# Side-chain recognition between a minibinder and MraZ

An arginine stands on a strand of the transcriptional regulator MraZ from Halothermothrix orenii, placing a positive charge beside a patch of leucines and phenylalanines. This surface, with its neighboring loops and helices, is the target of a 67-residue helical minibinder. All structures and binding effects described here come from computation, and none has been measured.

Target sequence: MFMGEYKHNMDSKGRIIIPAKFRSELGDKFVATRGLDHCLFVYPMHEWSKLEKKLTSLPITSKNARTFVRFFFSGATECEFDKQGRISIPSNLREYAELQKEVVIIGLANRIELWSSKRWGGYLDSAEESYEEIAAAMEDLGI

Starting binder sequence: MDEDNLSPEEDERVKQQGQMYFVLLYGMTPEELREAAGGKLSYAEVLNFMRRMYFLFLRRQARLAQQ

Predicted complex (target, then binder):
Amino acid sequence: MFMGEYKHNMDSKGRIIIPAKFRSELGDKFVATRGLDHCLFVYPMHEWSKLEKKLTSLPITSKNARTFVRFFFSGATECEFDKQGRISIPSNLREYAELQKEVVIIGLANRIELWSSKRWGGYLDSAEESYEEIAAAMEDLGI
Amino acid sequence: MDEDNLSPEEDERVKQQGQMYFVLLYGMTPEELREAAGGKLSYAEVLNFMRRMYFLFLRRQARLAQQ
């Protein structure tokens, strides 16, 4: 299980250290891809396999859903750690998430996310505005 | 997009997007969410919840695009 927020700098070769706690949960091989909100989603292989099965089990979907699925899977890259606990982020994923130097690494139970520090700040500001609407939606359903 | 003024075709499209959105963010299908809620929600209520969550996501994306 992934939780918490960490900050590390990406080097000039597109490598970033992943916190040791997250490395043990990611395992030897894992998948990085384009996430929602211009971040990267990073999954342990067993979570990636479950996600793939669940997405393909959904009913045949709209044109927009097919486009997103193509975008999501075409960006998926298998990753592994080097001896120093770093991962190399491919240039297409770095460009998508605008990763240059300061990267925020967050845990979200079944995955981690990689964000540019700037985008994470903007997301948190926007999320504050949405929080009450989300809570209201959950309360209407009795959860 | 106005959540309350969707045509039947638009509503179905948004319901499908809601399911995909929920799997991507939370790793949960409608069946799994209903099961986690202890059977307190009907399947239709689960789909409507996922639709609302997706609609809130779209509103947030629209606000961020204006910055």

At the start, the binder's first helix lies across the hydrophobic patch, reaching from the loop around target Ser62 to that arginine, Arg111. Its second helix offers an acidic side chain to target Lys54, and its third runs along the target's C-terminal helical region. Every mutation is in the binder, and each variant is built on and compared with the working design, the best one up to that point.

Variant 1. Together, p.Leu24Ile and p.Gln61Ala leave the modelled interface about as good as before. In the first helix, isoleucine keeps leucine's contacts with target Leu55, Phe68 and Phe72 and adds Phe41. Its backbone still hydrogen-bonds to target Arg111, but no longer to Tyr43. In the third helix, alanine gives up a glancing contact with target Asp37, while elsewhere binder Gln16 engages the Ser62 loop more fully. These shifts bring no net advantage, and neither mutation is kept.

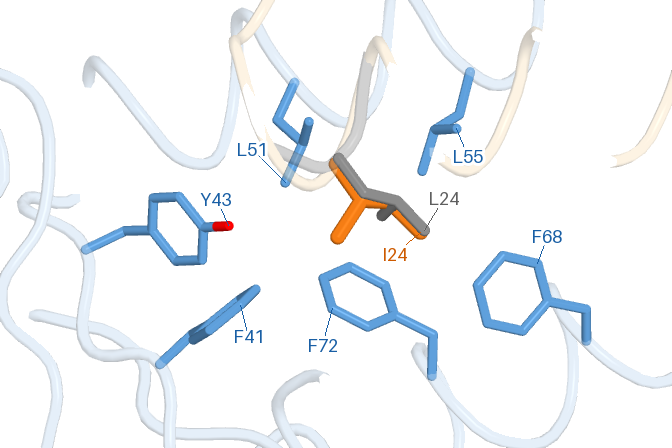
Binder mutation p.Leu24Ile, with the old side chain in gray, the new one in orange, and target residues including Phe41, Leu55, Phe68 and Phe72 in blue. Only one of the repeated predictions is pictured each time, with dashes for its possible hydrogen bonds; the discussion ignores those that don't recur across predictions.

Variant 2. The mutation p.Glu32Asp is predicted to be harmless, though without benefit. The shorter acid preserves the salt bridge from the second helix to target Lys54, plausibly because a flexible lysine can follow the carboxylate. Elsewhere, binder Phe57 loses touch with target Leu36. The working design retains Glu32.

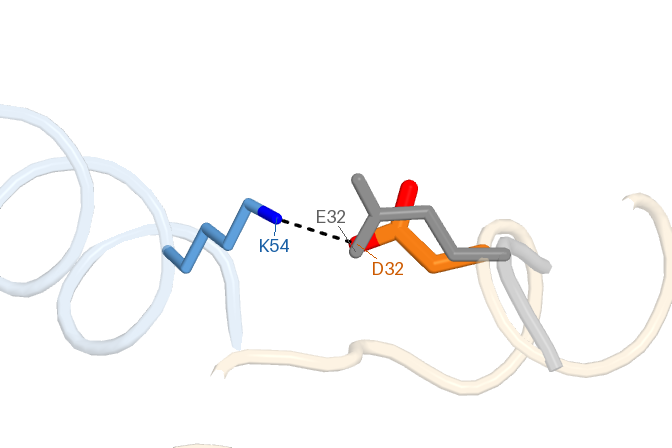
Binder mutation p.Glu32Asp beside target Lys54.

Variant 3. The calculation is largely indifferent to p.Phe49Ile. On the third helix, phenylalanine rests against target Ala137, Met138 and Leu141, whereas isoleucine reaches only Leu141. The ring's broader coverage seems to count for little, but the exchange gains nothing and Phe49 stays.

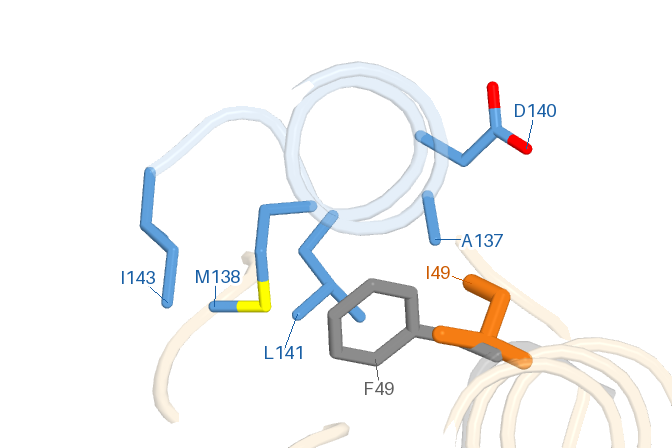
Binder mutation p.Phe49Ile near target Ala137, Met138 and Leu141.

Variant 4. With p.Gln19Asn, the modelled interface deteriorates. Glutamine in the first helix lies against target Leu58, and asparagine offers the same amide on a chain one methylene shorter. The variant cannot be placed reliably on the target, so there are no new contacts to explain the result. It is set aside.

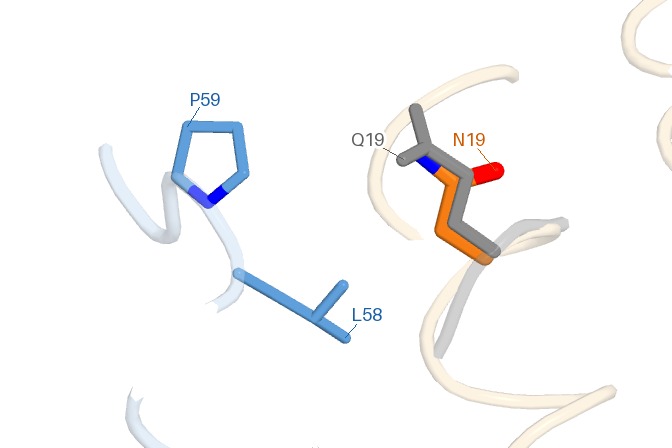
Binder mutation p.Gln19Asn with target Leu58 and Pro59.

Variant 5. Introducing p.Phe49Tyr makes little predicted difference. Tyrosine covers target Ala137, Met138 and Leu141 just as phenylalanine does, and its hydroxyl gains no hydrogen bond to the target. Taken with the isoleucine variant, this suggests a position that accepts various largely hydrophobic side chains. The working design is unchanged.

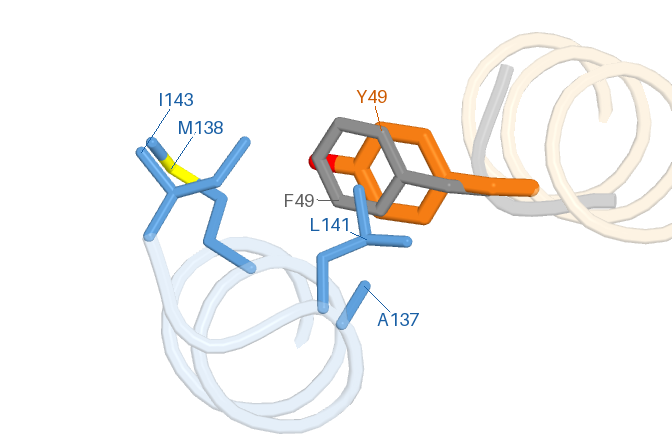
Binder mutation p.Phe49Tyr near target Ala137, Met138, Leu141 and Ile143.

Variant 6. The pair p.Leu25Tyr and p.Phe57Gln is neither favored nor disfavored by the calculation. At the end of the first helix, tyrosine preserves leucine's contact with target Leu36 and the backbone bond to Arg111, while also touching Phe41 and hydrogen-bonding to Tyr123. In the third helix, glutamine trades a nonpolar contact with target Leu36 for a hydrogen bond to Asp37. Binder Leu24 also reaches target Leu51. Gains and losses may cancel, or both may be small, and the pair is not adopted.

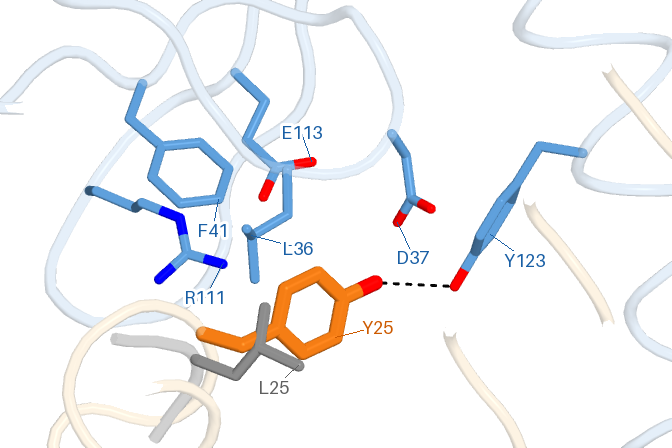
Binder mutation p.Leu25Tyr among target Leu36, Phe41, Arg111 and Tyr123.

Variant 7. The exchange p.Arg63Lys is predicted to be neutral. Near the end of the third helix, lysine maintains arginine's salt bridge with target Glu129 but lacks its hydrogen bond to Ser130. A positive charge may be all that is useful here. Arg63 remains in the working design.

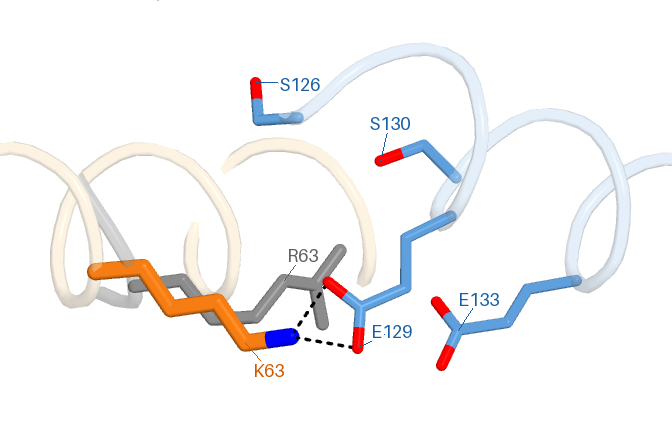
Binder mutation p.Arg63Lys facing target Ser126, Glu129, Ser130 and Glu133.

Variant 8. With p.Arg13Asp, the modelled interface improves greatly. Arginine, early in the first helix, merely leans on target Ser62. Aspartate fits against both Ser62 and Asn64 and hydrogen-bonds to each. Its neighbors gain too: binder Gln16 adds a hydrogen bond to target Ser62, binder Gln17 meets target Asn64, and binder Gln19 meets target Pro59. A short hydrogen-bond acceptor probably suits these hydroxyl and amide groups, and negative charge is generally welcome near the start of a helix, where target Asn64 sits. This variant becomes the working design.

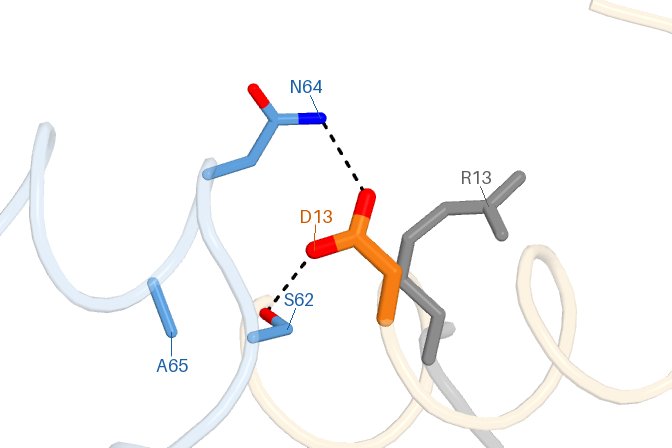
Binder mutation p.Arg13Asp beside target Ser62, Asn64 and Ala65.

Variant 9. In the Asp13 background, p.Gln19Asn is disfavored by the calculation. Glutamine now spans target Leu58 and Pro59, while asparagine touches only Leu58. A contact gained between binder Leu41 and target Leu141 does not make up the difference. Insufficient reach would account for asparagine's showing in both backgrounds, and Gln19 is retained.

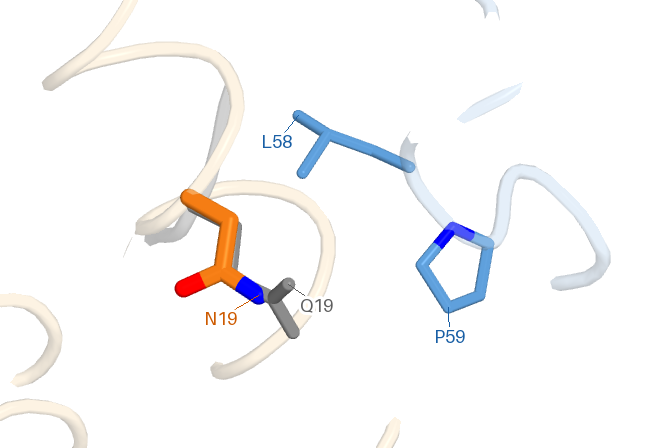
Binder mutation p.Gln19Asn next to target Leu58 and Pro59.

Variant 10. The mutation p.Gln16Arg is predicted to be very harmful. From the first helix, glutamine nestles against target Pro59, Ser62 and Ala65 and hydrogen-bonds to both the backbone and side chains of Thr61 and Ser62. Arginine keeps only a bond to Thr61. Binder Gln19 also loses target Pro59, and binder Leu24 loses target Leu51 while gaining a backbone bond to Tyr43. An amide both donates and accepts hydrogen bonds, so the longer, donor-only arginine probably cannot satisfy this loop. Gln16 stays.

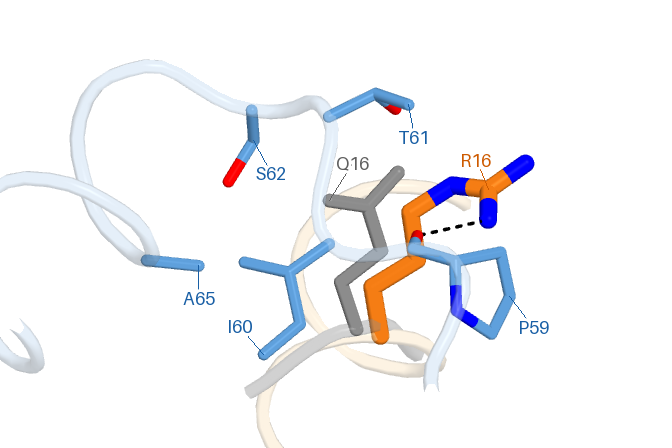
Binder mutation p.Gln16Arg with target Pro59, Ile60, Thr61, Ser62 and Ala65.

Variant 11. Combining p.Leu24Ile with p.Leu25Glu is favored by the calculation. Isoleucine gives up target Leu51, gains Leu36 and Phe41, and holds on to Leu55, Phe68 and Phe72. Glutamate still lies against target Leu36 and adds a salt bridge with Arg111, to which both binder positions remain bonded through their backbones. The new charge pair is a likely source of the gain, since Ile24 brings no advantage in variant 1, but neither mutation is tested alone. Both enter the working design, in which binder Phe49 also picks up target Ala137.

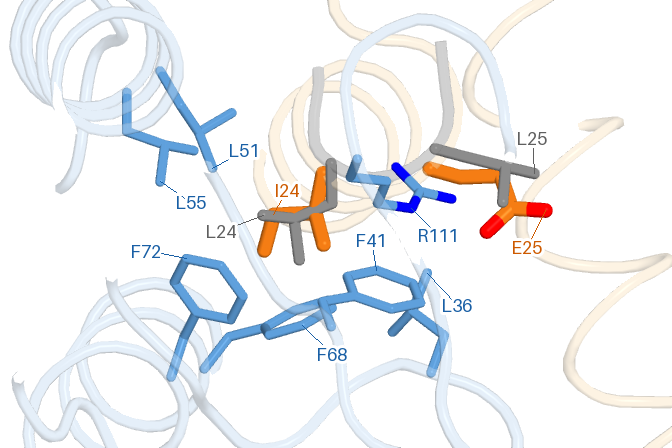
Binder mutations p.Leu24Ile and p.Leu25Glu among target Leu36, Phe41, Leu55, Phe68, Phe72 and Arg111.

Variant 12. When p.Ile24Glu accompanies p.Leu41Tyr, the modelled interface deteriorates sharply. Glutamate loses isoleucine's contact with target Phe41 and sits among Leu36, Leu55, Phe68 and Phe72 without a salt bridge. In a binder loop, tyrosine exchanges leucine's contact with target Ile143 for one with Leu141, including a hydrogen bond to its backbone. Binder Gln16 parts from target Ala65. The cost of stripping water from a carboxylate in nonpolar surroundings is the likeliest cause, although the tyrosine may contribute. Both mutations are discarded.

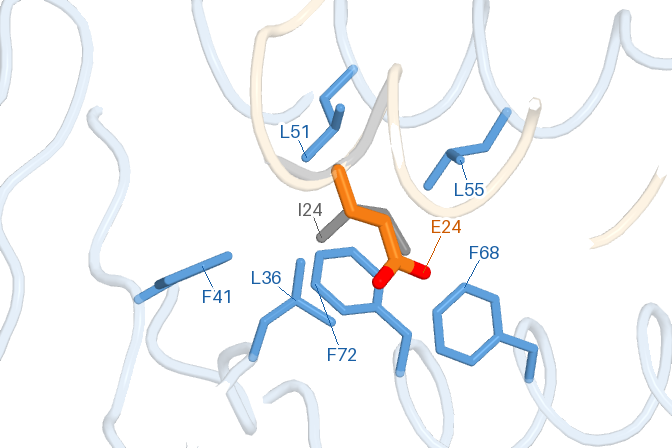
Binder mutation p.Ile24Glu among target Leu36, Phe41, Leu55, Phe68 and Phe72.

Variant 13. The combination of p.Val23Tyr and p.Gly38Pro is strongly disfavored by the calculation. Tyrosine in the first helix meets the same target residues as valine: Lys54, Leu55 and Leu58. Proline, in a loop, reaches target Ile143 where glycine has no lasting partner, and binder Gln16 shifts a contact from target Ala65 to Ser62. These contacts do not explain so large a loss. The ring might crowd its neighbors, or proline might forbid a backbone shape that glycine allows. Neither is kept.

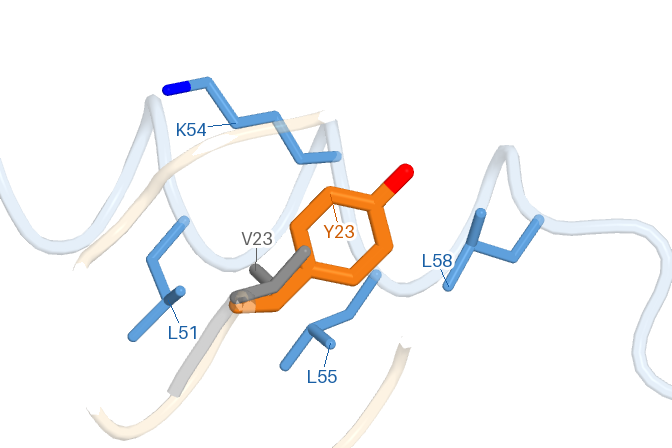
Binder mutation p.Val23Tyr against target Leu51, Lys54, Leu55 and Leu58.

Variant 14. Applied to the design carrying Ile24 and Glu25, p.Gln16Arg is predicted to be harmful. Glutamine's hydrogen-bond network with target Thr61 and Ser62 again shrinks to a link with Thr61, and its contacts with Pro59 and Ala65 disappear. The recurrence supports the inference that this loop is matched to the amide, and Gln16 is retained.

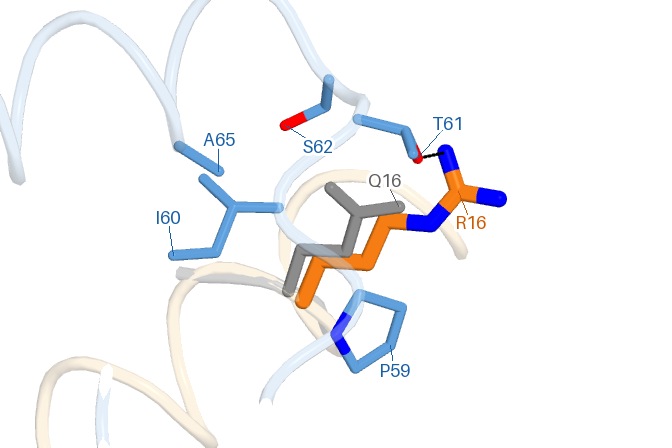
Binder mutation p.Gln16Arg near target Pro59, Thr61, Ser62 and Ala65.

Variant 15. With p.Asp13Leu and p.Gln61Asn, the modelled interface deteriorates. Leucine touches target Ser62 but cannot reproduce aspartate's hydrogen bonds to Ser62 and Asn64. Binder Gln16 loses a bond to target Ser62 and its contact with Ala65, and binder Gln17 leaves target Asn64. Asparagine at position 61 keeps glutamine's hydrogen bond to target Asp37, though it fits less closely. The losses cluster around position 13, which points to the leucine without isolating it. The working design stands.

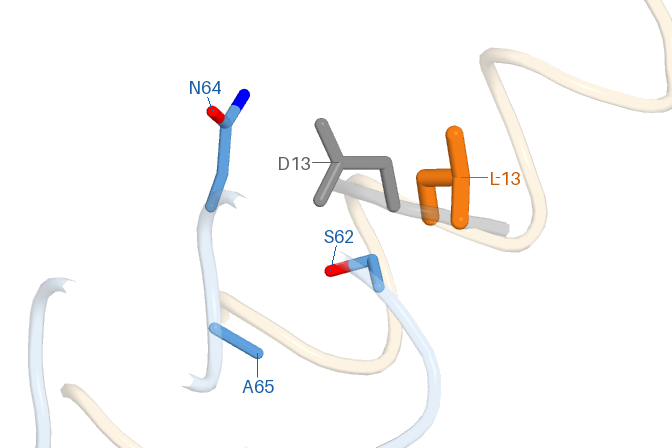
Binder mutation p.Asp13Leu beside target Ser62, Asn64 and Ala65.

Variant 16. After p.Leu64Phe, the modelled interface is rated much the same. Leucine, near the binder's C-terminus, only grazes target Gly122 and Ser126, whereas phenylalanine settles against Arg119 and Gly122. Closer contact at this edge of the site appears to be worth little, and the mutation is not carried forward.

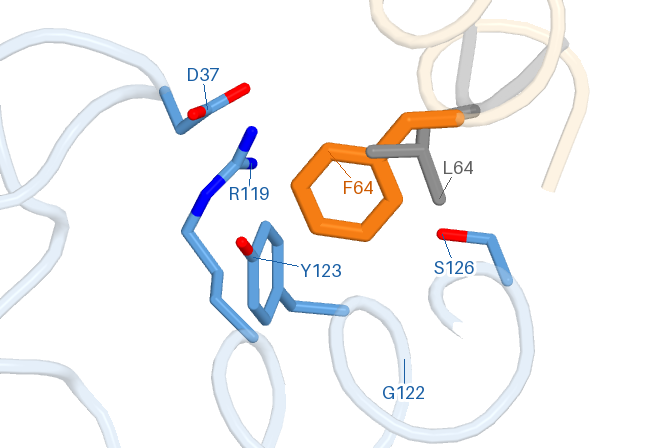
Binder mutation p.Leu64Phe near target Arg119, Gly122, Tyr123 and Ser126.

Variant 17. The mutation p.Met20Val is predicted to be helpful. From the first helix, methionine contacts target Ile60, Ala65, Phe68 and Val69, and valine keeps all but Ala65. Binder Gln16 also loses target Ala65, while binder Tyr54 comes to rest on target Phe68. The compact valine may let the surfaces settle together, and it has less flexibility to surrender on binding. Val20 joins the working design.

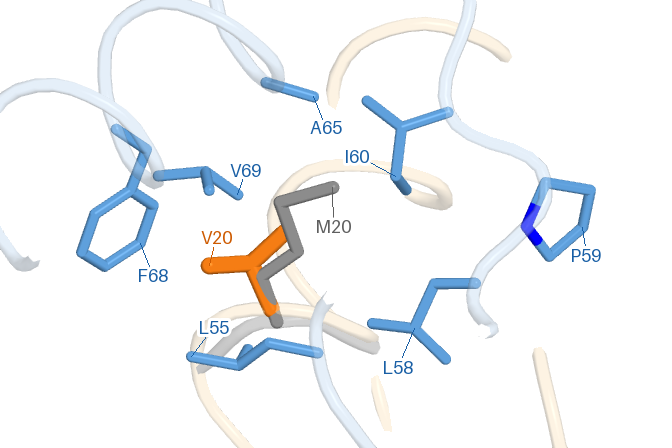
Binder mutation p.Met20Val among target Ile60, Ala65, Phe68 and Val69.

Variant 18. Pairing p.Asp13Leu with p.Arg59His is disfavored by the calculation. Leucine again forfeits the hydrogen bonds to target Ser62 and Asn64 and simply touches Ser62. Binder Gln16 exchanges a bond to target Ser62 for one to the backbone of Pro59. At position 59 in the third helix, neither arginine nor histidine has a persistent target partner. Together with variant 15, this implicates the loss of Asp13, although an indirect effect of the histidine cannot be excluded. Neither mutation is adopted.

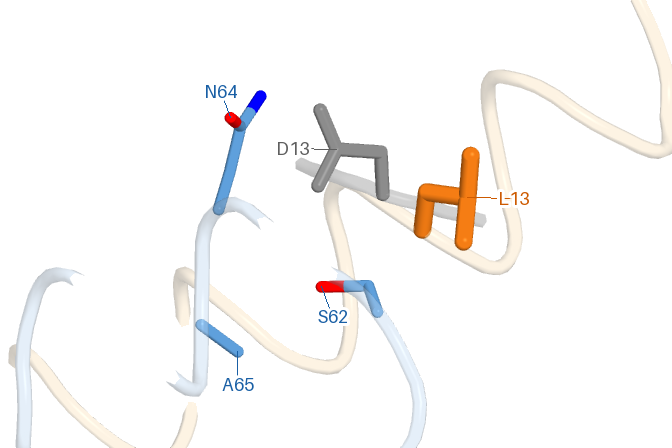
Binder mutation p.Asp13Leu with target Ser62, Asn64 and Ala65.

The best design of the series is variant 17, which carries p.Arg13Asp, p.Met20Val, p.Leu24Ile and p.Leu25Glu, all in the first helix. The calculation favors it by a wide margin over the starting design, and its interface is predicted with confidence.

Final binder sequence: MDEDNLSPEEDEDVKQQGQVYFVIEYGMTPEELREAAGGKLSYAEVLNFMRRMYFLFLRRQARLAQQ

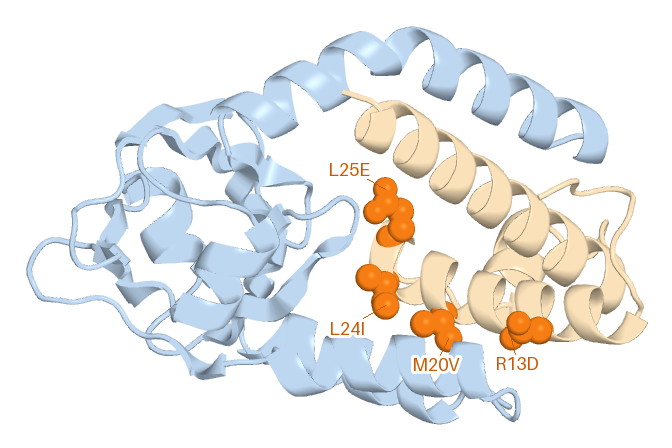
The whole final complex, with the target in pale blue, the binder in pale orange and the side chains that differ from the start as orange spheres.

The predictions favor a binder whose first helix places well-matched polar groups on either side of a hydrophobic center. At one end, binder Asp13 and Gln16 supply a short carboxylate and an amide for hydrogen bonding with target Thr61, Ser62 and Asn64, and binder Gln19 is preferred to the shorter asparagine beside target Leu58. In the center, the compact, branched Val20, Val23 and Ile24 cover the target's nonpolar surface around Leu55, Phe68 and Phe72. At the other end, binder Glu25, favored in company with Ile24, pairs with target Arg111. The other helices appear more tolerant, accepting chemically similar replacements at binder positions 32, 49, 63 and 64 with little predicted effect.

The calculations argue against arginine at binder positions 13 and 16 and asparagine at 19. On the less certain evidence of paired mutations, they also discourage leucine at 13, a buried charge at 24, and tyrosine at 23 combined with proline at 38. Extra contact alone earns little in these models, which favor side chains whose length, charge and hydrogen-bonding groups suit the part of MraZ they face.